# Design review: an antibody Fv against pyrimidine/purine nucleoside phosphorylase

A loop lysine is the most distinctive residue of this site: in the starting complex it has two antibody aspartates, an arginine and a phenylalanine gathered around it. It belongs to the target, a pyrimidine/purine nucleoside phosphorylase from Betaproteobacteria. All structures and binding effects described here are computed, and none has been measured.

Target sequence: MSITEKIDGIAVATKANVYFDGKCVSHGIQFADGTKKSVGVILPATLTFNTGAPEVMEGVAGSCRVRLKGPDGEPGEWKTYGAGQSFDVPGNSSFDIEVSGEPYHYICHFG

Starting Fv: VH: QVQLKESGPGLVAPSQSLSITCTVSGFPLTQWPFHWVRQPPGKGLEWLGVIDYDGDARYNSALMSRLSINRDNSKSQVFLKLNSLQTDDTAIYYCARQWGHHDEGYDYWGQGTLVTVSA VL: DIQMTQSPASLSASVGETVTITCRASENIGDYLAWYQHKQGKSPQLLVYNAANLLEGVPSRFSGSGSGTQFSLKINSLQPEDFGSYYCQHVDPFRQTFGGGTKLEIK

Predicted complex (target, then binder):
């Protein structure tokens, strides 16, 4: 419901992760207790991400459509998420994300 | 089906260069970071380097002056080059795929290829 | 660079015993540590990620613990198939460092 506008007291990895020829860019961040997350931006595109550990994607700005890989390996239904909404991604899986118009901004919680 | 397979020269003379190819199948190469790891006979695992999503490579600081890692996305191949070989570069060389897009470990490894550096 | 000090270097134990392998990092690495099993003639296999999370399919007799600079891999009720070498690894976007390994031998 609420939107995270800033995060205080963190270290930021200055080398970004650049995915899909620049369509997604993220920075790793680390909290004082050692917890790591990332913050990122996805430009208009349709992209496929693969997971190791489970993730939670928290929307900060913009909107996207997401479909998760189903139990049979086939894509599920598209669902729309915007700022202040989150979606879970199972570990050892994948999801498709579609951004149209405005960039989608997010915080990724993983581990 | 995800598979990684290393192909290397087997035997190489000192002072020469080593080139190893990791051929990848079952997934798009550009969606995963790839790591190189070696194991000298009777010794432990040693991380050599990584090539990440954008083709940027990073190396073990002890070897970085002699290493390069590149890829050819159209051929689904990742390359390791190690220059100025010494006999202690004898090892089994592995390529490995990073598990997920966060640094959590490596889920698929090649079978390894033995490279012997000997006169 | 981060140093990962693994101990013991070798360990002998009987089937049914509980063993613990330790790994110490030279600086605080949070929980970004993986454990691998490496049997002779095979490729390494990921067992534990983020210090304490078992990969799917890994027997529950394995458990990882720790954070910061001190980590452990515990194997309860050791089985014959558990012998081999074990490695911890610090995993980080800038640095990837293996411990020196622990060779686990059955008495």
């Amino acid at each position: 419901m609420s939107i995270t506008e800033k995060i205080d007291g963190i270290a930021v990895a200055t080398k970004a992760n650049v995915y899909f020829d620049g369509k997604c860019v993220s920075h790793g961040i680390q909290f004082a207790d050692g917890t790591k997350k990332s913050v990122g931006v996805i430009l208009p595109a349709t992209l496929t991400f693969n997971t190791g550990a489970p993730e939670v994607m928290e929307g900060v700005a913009g909107s996207c459509r997401v479909r998760l890989k189903g139990p049979d390996g086939e894509p599920g239904e598209w669902k729309t998420y915007g700022a202040g909404q989150s979606f879970d991604v199972p570990g050892n899986s994948s999801f498709d994300i579609e951004v149209s118009g405005e960039p989608y901004h997010y915080i990724c919680h993983f581990g | 089906q995800v598979q990684l397979k290393e192909s290397g020269p087997g035997l190489v003379a000192p002072s020469q260069s080593l080139s190893i190819t990791c051929t990848v199948s079952g997934f798009p190469l550009t969606q995963w970071p790839f790591h190189w790891v070696r194991q000298p006979p009777g010794k432990g695992l040693e991380w050599l380097g990584v090539i990440d999503y954008d083709g940027d490579a990073r190396y073990n600081s002890a070897l970085m002056s002699r290493l390069s890692i590149n890829r050819d996305n159209s051929k689904s191949q990742v390359f390791l080059k190690l220059n100025s070989l010494q006999t202690d570069d004898t090892a089994i060389y592995y390529c490995a795929r990073q598990w997920g897009h966060h640094d959590e470990g490596y889920d698929y490894w090649g079978q390894g290829t033995l490279v012997t550096v000997s006169a | 660079d981060i140093q990962m000090t693994q101990s013991p270097a070798s360990l002998s134990a009987s089937v049914g015993e509980t063993v613990t392998i330790t790994c110490r990092a030279s600086e605080n690495i949070g929980d970004y540590l993986a454990w691998y099993q490496h049997k002779q003639g095979k490729s390494p296999q990921l067992l534990v990620y983020n210090a304490a999370n078992l990969l799917e399919g890994v027997p529950s007799r394995f458990s990882g613990s720790g954070s910061g600079t001190q980590f452990s891999l515990k194997i309860n009720s050791l089985q014959p198939e558990d012998f081999g070498s074990y490695y911890c690894q610090h995993v980080d976007p800038f640095r990837q460092t293996f411990g020196g390994g622990t060779k686990l031998e059955i008495k």

Numbering runs sequentially along each chain and follows no antibody convention. At the start, heavy-chain D52 and D56 form salt bridges with that lysine, target K15. CDR-H3 lies against target G52, A53, E55 and F110, while light-chain Y32 meets target K36. Each mutant is built from, and compared with, the best design so far, called the incumbent.

## Light-chain G30Y

Light-chain G30, in CDR-L1, only grazes target G34, and this edit gives it a large aromatic side chain. The predicted effect of G30Y is that binding gets much stronger, and the mutant becomes the incumbent.

The tyrosine lies against target D33 and G34, probably covering surface that glycine leaves bare. Heavy-chain H101 and light-chain Y32 gain hydrogen bonds to the target backbone at N50 and G34, respectively, while heavy-chain H101 and H102 give up theirs to target E55.

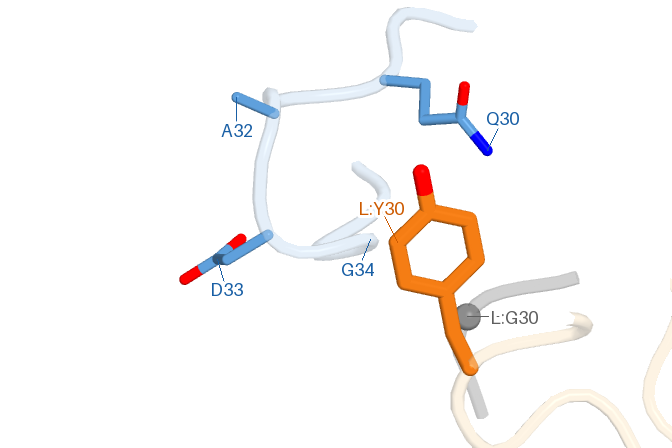
Light-chain G30Y beside target Q30, A32, D33 and G34, with the old side chain gray, the new one orange and the target residues blue. Here and below, any dashes link polar atoms that lie close in one sampled model; the text counts only contacts that most of the models share.

## Heavy-chain D54N

In the incumbent, heavy-chain D54 of CDR-H2 forms a salt bridge with target K15 and rests against target V18. Asparagine keeps its shape and removes its charge. With D54N on the binder, modelled binding is down, so the incumbent stays.

The asparagine merely brushes target K15, A16 and V18. Because the size hardly changes, the lost charge pairing is the likely cause.

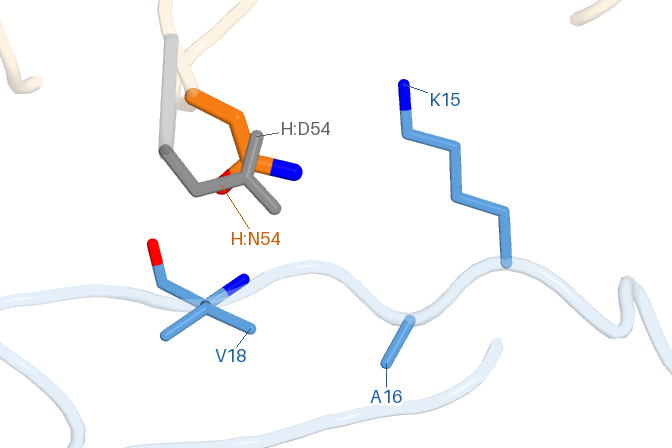
Heavy-chain D54N with target K15, A16 and V18.

## Heavy-chain P33L

Heavy-chain P33, in CDR-H1, has no lasting contact with the target. In mutant P33L, target binding is predicted to be preserved, and the edit is not carried forward.

Leucine also stays clear of the target. CDR-H3 contacts shift, with heavy-chain H102 regaining its hydrogen bond to target E55 and heavy-chain W99 losing its packing against target N92, to no apparent net effect.

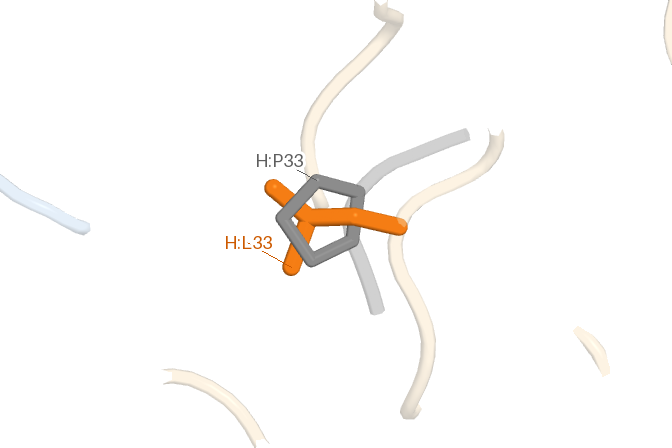
Heavy-chain P33L, with no target residue near enough to be drawn.

## Heavy-chain E104M

Heavy-chain E104, in CDR-H3, makes only glancing contact with target A53 and F110. Binding-wise, the E104M variant is predicted to be severely impaired, and it is set aside.

Methionine fits more closely against both residues, and light-chain D92 gains a salt bridge with target K36. However, heavy-chain W99 loses its hold on target N92, and light-chain Y32 its hydrogen bond to target Q30. The glutamate may help position the surrounding loops in a way that extra hydrophobic contact cannot replace.

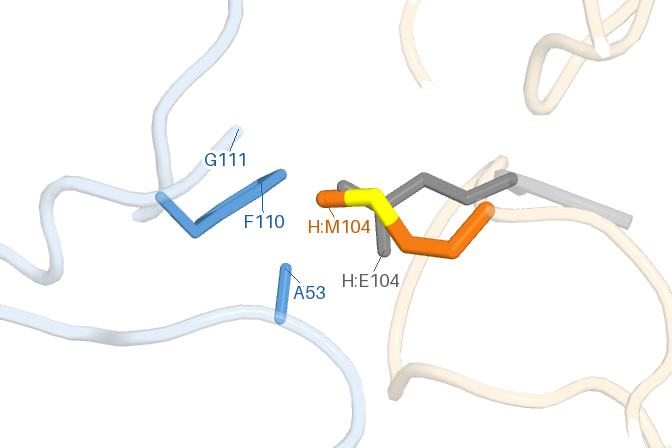
Heavy-chain E104M with target A53, F110 and G111.

## Heavy-chain Q31E and H102N

Heavy-chain Q31, in CDR-H1, leans on target F20 and hydrogen-bonds to target N50. Heavy-chain H102, in CDR-H3, contacts target F110 and bonds through its backbone to target K36. Honestly, the Q31E and H102N mutant looks like an improvement in the predictions, and both edits enter the incumbent.

Both new residues keep those contacts, and the asparagine adds packing against target K36. The smaller side chain may fit better beside that lysine, but the edits arrive together, so neither can take the credit alone.

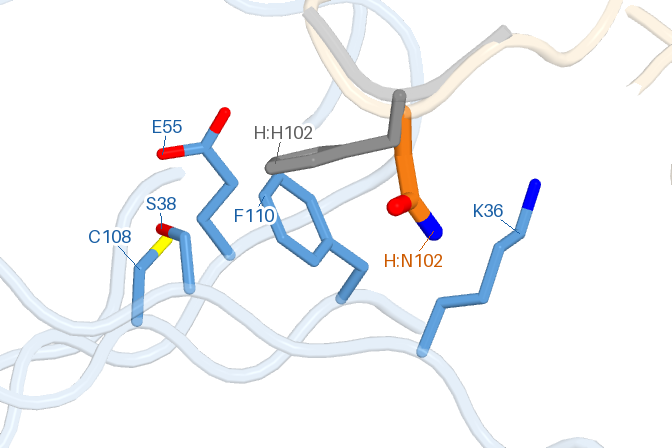
Heavy-chain H102N with target K36, S38, E55, C108 and F110.

## Light-chain Y32S

Light-chain Y32, in CDR-L1, lies across target G34 and K36, hydrogen-bonding to target Q30 and the G34 backbone. Predicted affinity for Y32S is compromised, so the tyrosine stays.

Serine finds a hydrogen bond to target K36 but makes none of the tyrosine's interactions, and heavy-chain N102 loses its backbone bond to the same lysine. A short side chain probably cannot span this patch.

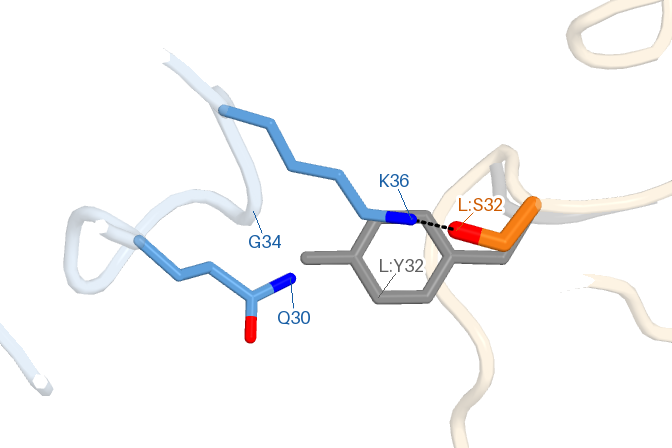
Light-chain Y32S with target Q30, G34 and K36.

## Light-chain Y49R

Light-chain Y49 is a framework residue resting on target A53. The expected effect of Y49R is that binding gets neither stronger nor weaker, and the incumbent stands.

Arginine trades that contact for a hydrogen bond to the backbone of target G111. Light-chain E56 gains a bond to target N92, while heavy-chain E31 slips off target F20. These gains and losses plausibly cancel.

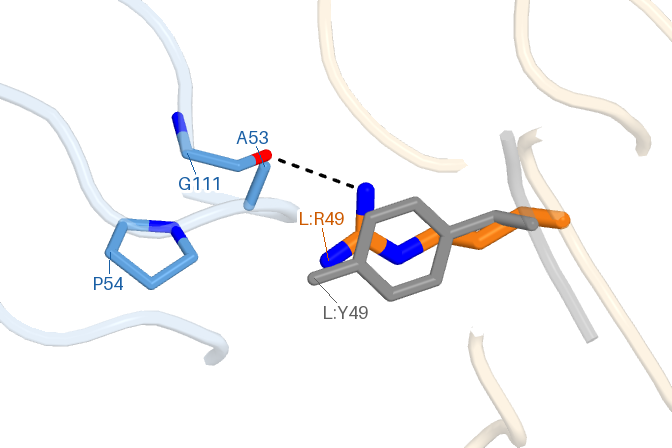
Light-chain Y49R with target A53, P54 and G111.

## Light-chain Y32G

This edit removes the side chain with which light-chain Y32 engages target Q30, G34 and K36. With Y32G on the binder, computed binding falls below the incumbent's, and the edit is dropped.

Glycine makes no persistent contact, and the backbone bond from heavy-chain N102 to target K36 disappears again. Together with the serine result, this suggests that the ring both contacts the target and braces CDR-H3.

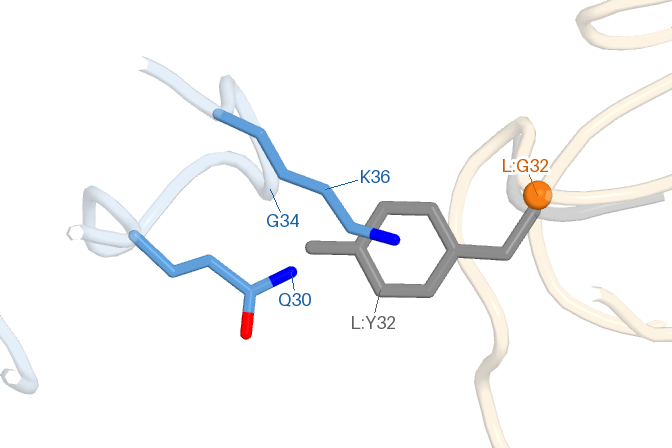
Light-chain Y32G with target Q30, G34 and K36.

## Light-chain Y30Q

Light-chain Y30 covers target D33 and G34, and here it becomes a flexible amide. In mutant Y30Q, predicted target binding is greatly diminished, so the incumbent is retained.

Glutamine keeps contact with target G34 but not D33. Heavy-chain N102 lets go of target K36, while heavy-chain H101 returns to target E55. Losing the ring appears to affect the seating of CDR-H3 as well as the local fit.

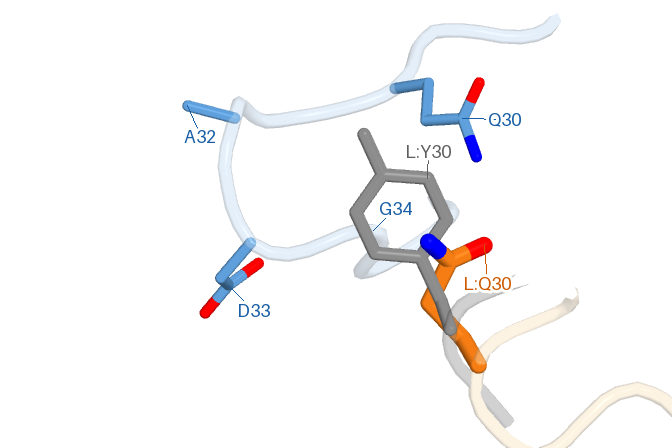
Light-chain Y30Q with target Q30, A32, D33 and G34.

## Light-chain A52K

Light-chain A52, in CDR-L2, makes no sustained contact with the target. Binding-wise, the A52K variant is modelled as essentially unchanged, and it is not adopted.

The lysine finds no partner on the target either, which probably explains why its added length and charge are tolerated.

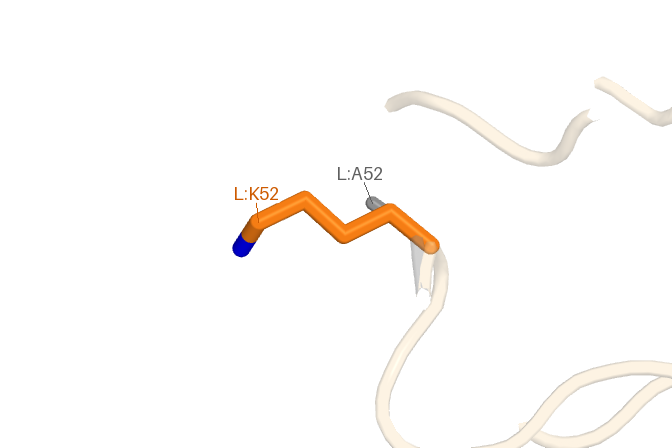
Light-chain A52K, with no target residue close enough to be shown.

## Light-chain Y30R

Arginine puts a positive charge where light-chain Y30 meets target G34 and the acidic D33. Frankly, the Y30R mutant looks like a large step backward in the predictions, and the tyrosine remains.

Arginine still lies against both residues but forms no salt bridge with target D33. Heavy-chain N102 disengages from target K36, and light-chain Y32 loses its bond to target Q30. Reaching this patch therefore seems insufficient, and the shape of the ring probably matters.

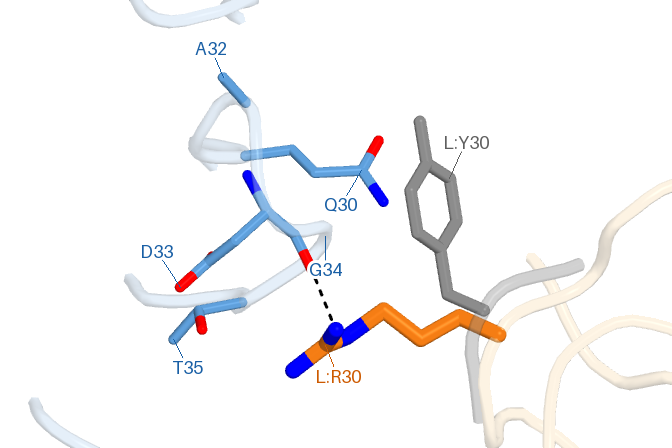
Light-chain Y30R with target Q30, A32, D33, G34 and T35.

## Heavy-chain E31R

This edit reverses the charge of heavy-chain E31, which contacts target F20 and hydrogen-bonds to target N50. Computed affinity for E31R is about unaltered, and glutamate is kept.

Arginine preserves both interactions and also reaches target T48. The position seems to accept a long polar side chain of either charge.

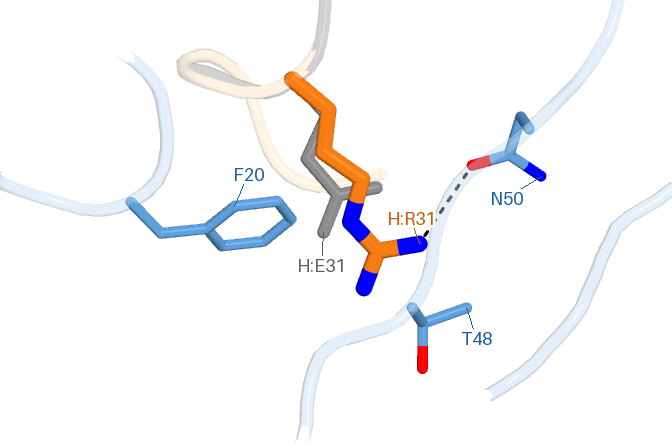
Heavy-chain E31R with target F20, T48 and N50.

## Heavy-chain D103L and light-chain Y32F

Heavy-chain D103, in CDR-H3, only skims target K36. Light-chain Y32 hydrogen-bonds to target Q30 and the G34 backbone, and phenylalanine lacks its hydroxyl. The predicted effect of D103L with Y32F is that binding gets weaker, so neither edit is kept.

Leucine remains at the fringe of target K36. Phenylalanine sits against target Q30, G34 and K36 without the hydrogen bonds. The missing hydroxyl is a plausible cause, although a cost from the leucine cannot be excluded.

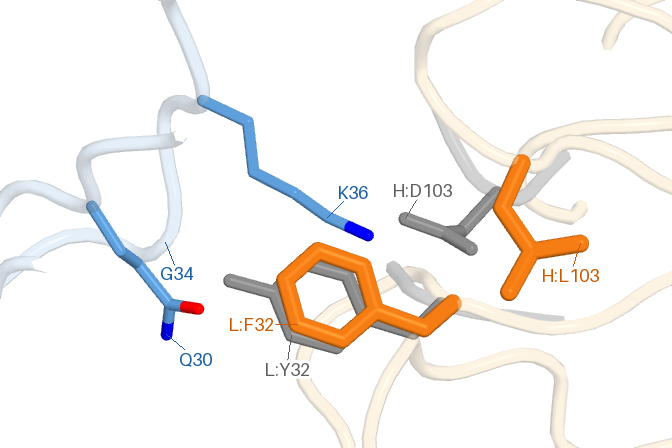
Light-chain Y32F and heavy-chain D103L with target Q30, G34 and K36.

## Heavy-chain D54Y

Heavy-chain D54, paired with target K15 and touching target V18, is exchanged for a neutral aromatic residue. With D54Y on the binder, predicted binding is down, and the incumbent holds.

Tyrosine keeps the contact with target V18 but loses the salt bridge. Heavy-chain D56 pairs with target K15 instead, apparently without making up the difference.

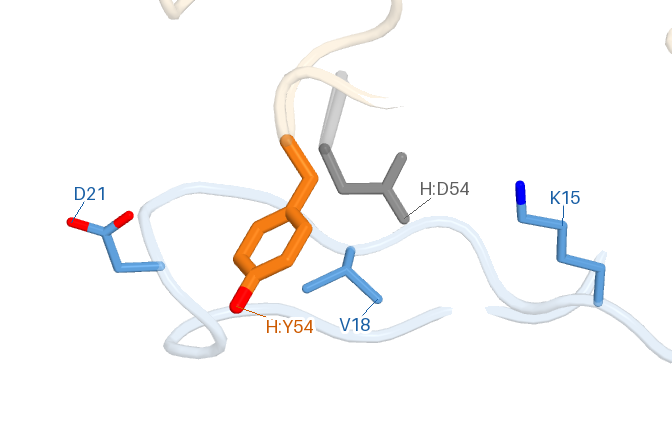
Heavy-chain D54Y with target K15, V18 and D21.

## Heavy-chain D54Q and N102E

One edit neutralizes heavy-chain D54, the partner of target K15. The other puts an acid in place of heavy-chain N102, which contacts target K36 and F110. In this mutant, modelled target binding is sharply diminished, and both edits are discarded.

Glutamine hydrogen-bonds to target K15, whose salt bridge passes to heavy-chain D56. The glutamate keeps target F110 but loses K36, despite their opposite charges, and light-chain F94 leaves target A13. Both edits may contribute, in shares that cannot be separated.

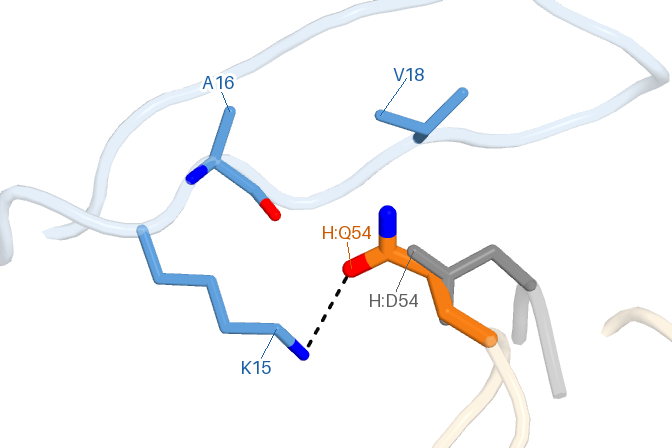
Heavy-chain D54Q with target K15, A16 and V18.

## Light-chain Y30K

A flexible, positively charged lysine replaces the ring of light-chain Y30 over target D33 and G34. Binding-wise, the Y30K variant is computed to be badly impaired, leaving the incumbent in place.

Lysine contacts target G34 and hydrogen-bonds to target T35, but leaves D33. Heavy-chain N102 again loses target K36, and heavy-chain H101 loses its bond to the target N50 backbone. As with glutamine and arginine, a flexible side chain seems unable to maintain the arrangement that tyrosine supports.

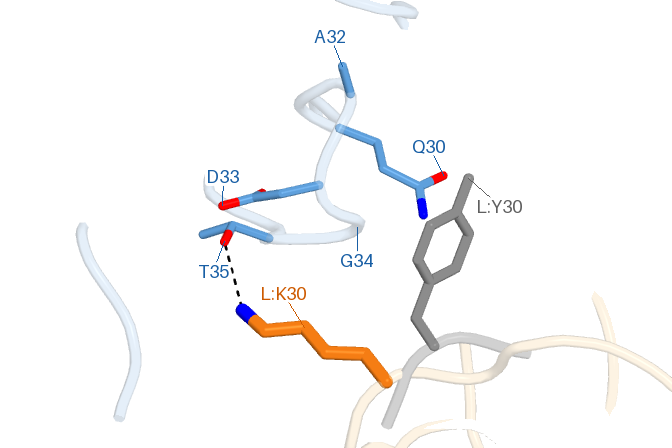
Light-chain Y30K with target Q30, A32, D33, G34 and T35.

## Heavy-chain H101R

Heavy-chain H101, in CDR-H3, hydrogen-bonds to the backbone of target N50. Honestly, the H101R mutant looks like an improvement in predicted binding, and it becomes the incumbent.

Arginine exchanges that bond for a salt bridge with target E55 and lies against target F49 and F110. Its length and charge probably suit an acid flanked by aromatic rings. Elsewhere, heavy-chain E31 gains contact with target T48, and heavy-chain W99 loses contact with target A53.

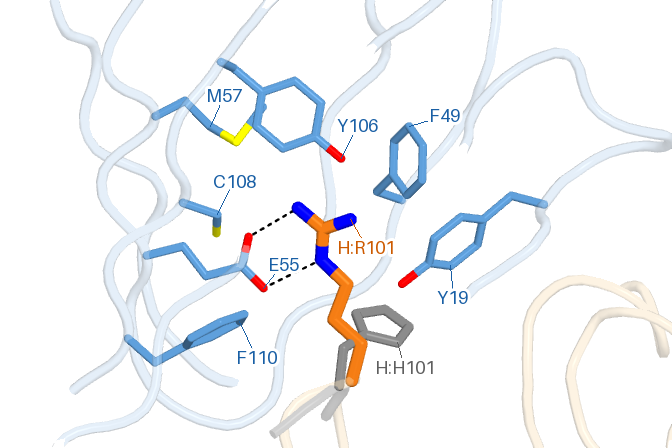
Heavy-chain H101R with target Y19, F49, E55, M57, Y106, C108 and F110.

## The resulting design

The best design overall carries light-chain G30Y and heavy-chain Q31E, H101R and H102N. It is predicted to bind far better than the starting Fv, and its interface is modelled with confidence.

Final Fv: VH: QVQLKESGPGLVAPSQSLSITCTVSGFPLTEWPFHWVRQPPGKGLEWLGVIDYDGDARYNSALMSRLSINRDNSKSQVFLKLNSLQTDDTAIYYCARQWGRNDEGYDYWGQGTLVTVSA VL: DIQMTQSPASLSASVGETVTITCRASENIYDYLAWYQHKQGKSPQLLVYNAANLLEGVPSRFSGSGSGTQFSLKINSLQPEDFGSYYCQHVDPFRQTFGGGTKLEIK

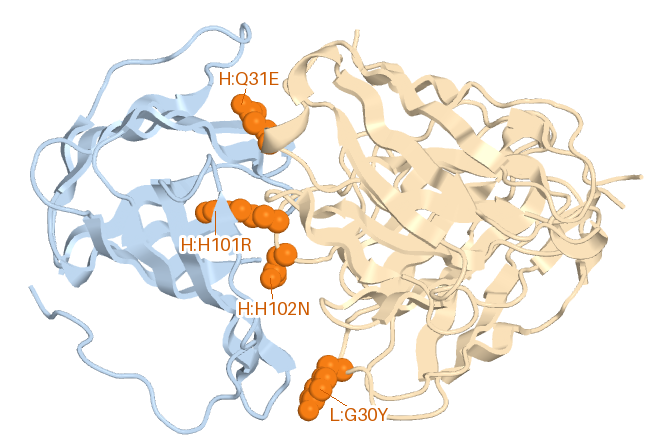
The whole final complex, with the target pale blue, the binder pale orange and the side chains that differ from the start as orange spheres.

## What this target wants from a binder

The predictions favor tyrosines at light-chain positions 30 and 32. The first covers target D33 and G34, where glycine, glutamine, arginine and lysine all fare far worse. The second combines packing against target G34 and K36 with hydrogen bonds to target Q30 and G34. Shrinking it is disfavored, and its hydroxyl is probably worth keeping.

On the heavy chain, they favor aspartate at 54 for target K15, arginine at 101 for target E55 and the adjacent phenylalanines, and glutamate over methionine at 104. Asparagine at 102 belongs to the favored combination, though it is never tested alone. Its backbone bond to target K36 disappears in many of the mutants predicted to bind less well.

Heavy-chain positions 31 and 33 and light-chain positions 49 and 52 tolerate the single edits tried, with no predicted gain. The edits to avoid are those that replace the CDR-L1 rings with small or flexible side chains or remove the acid at heavy-chain 54. A new local contact is also a poor guide by itself, since predicted binding often falls when established hydrogen bonds are lost elsewhere.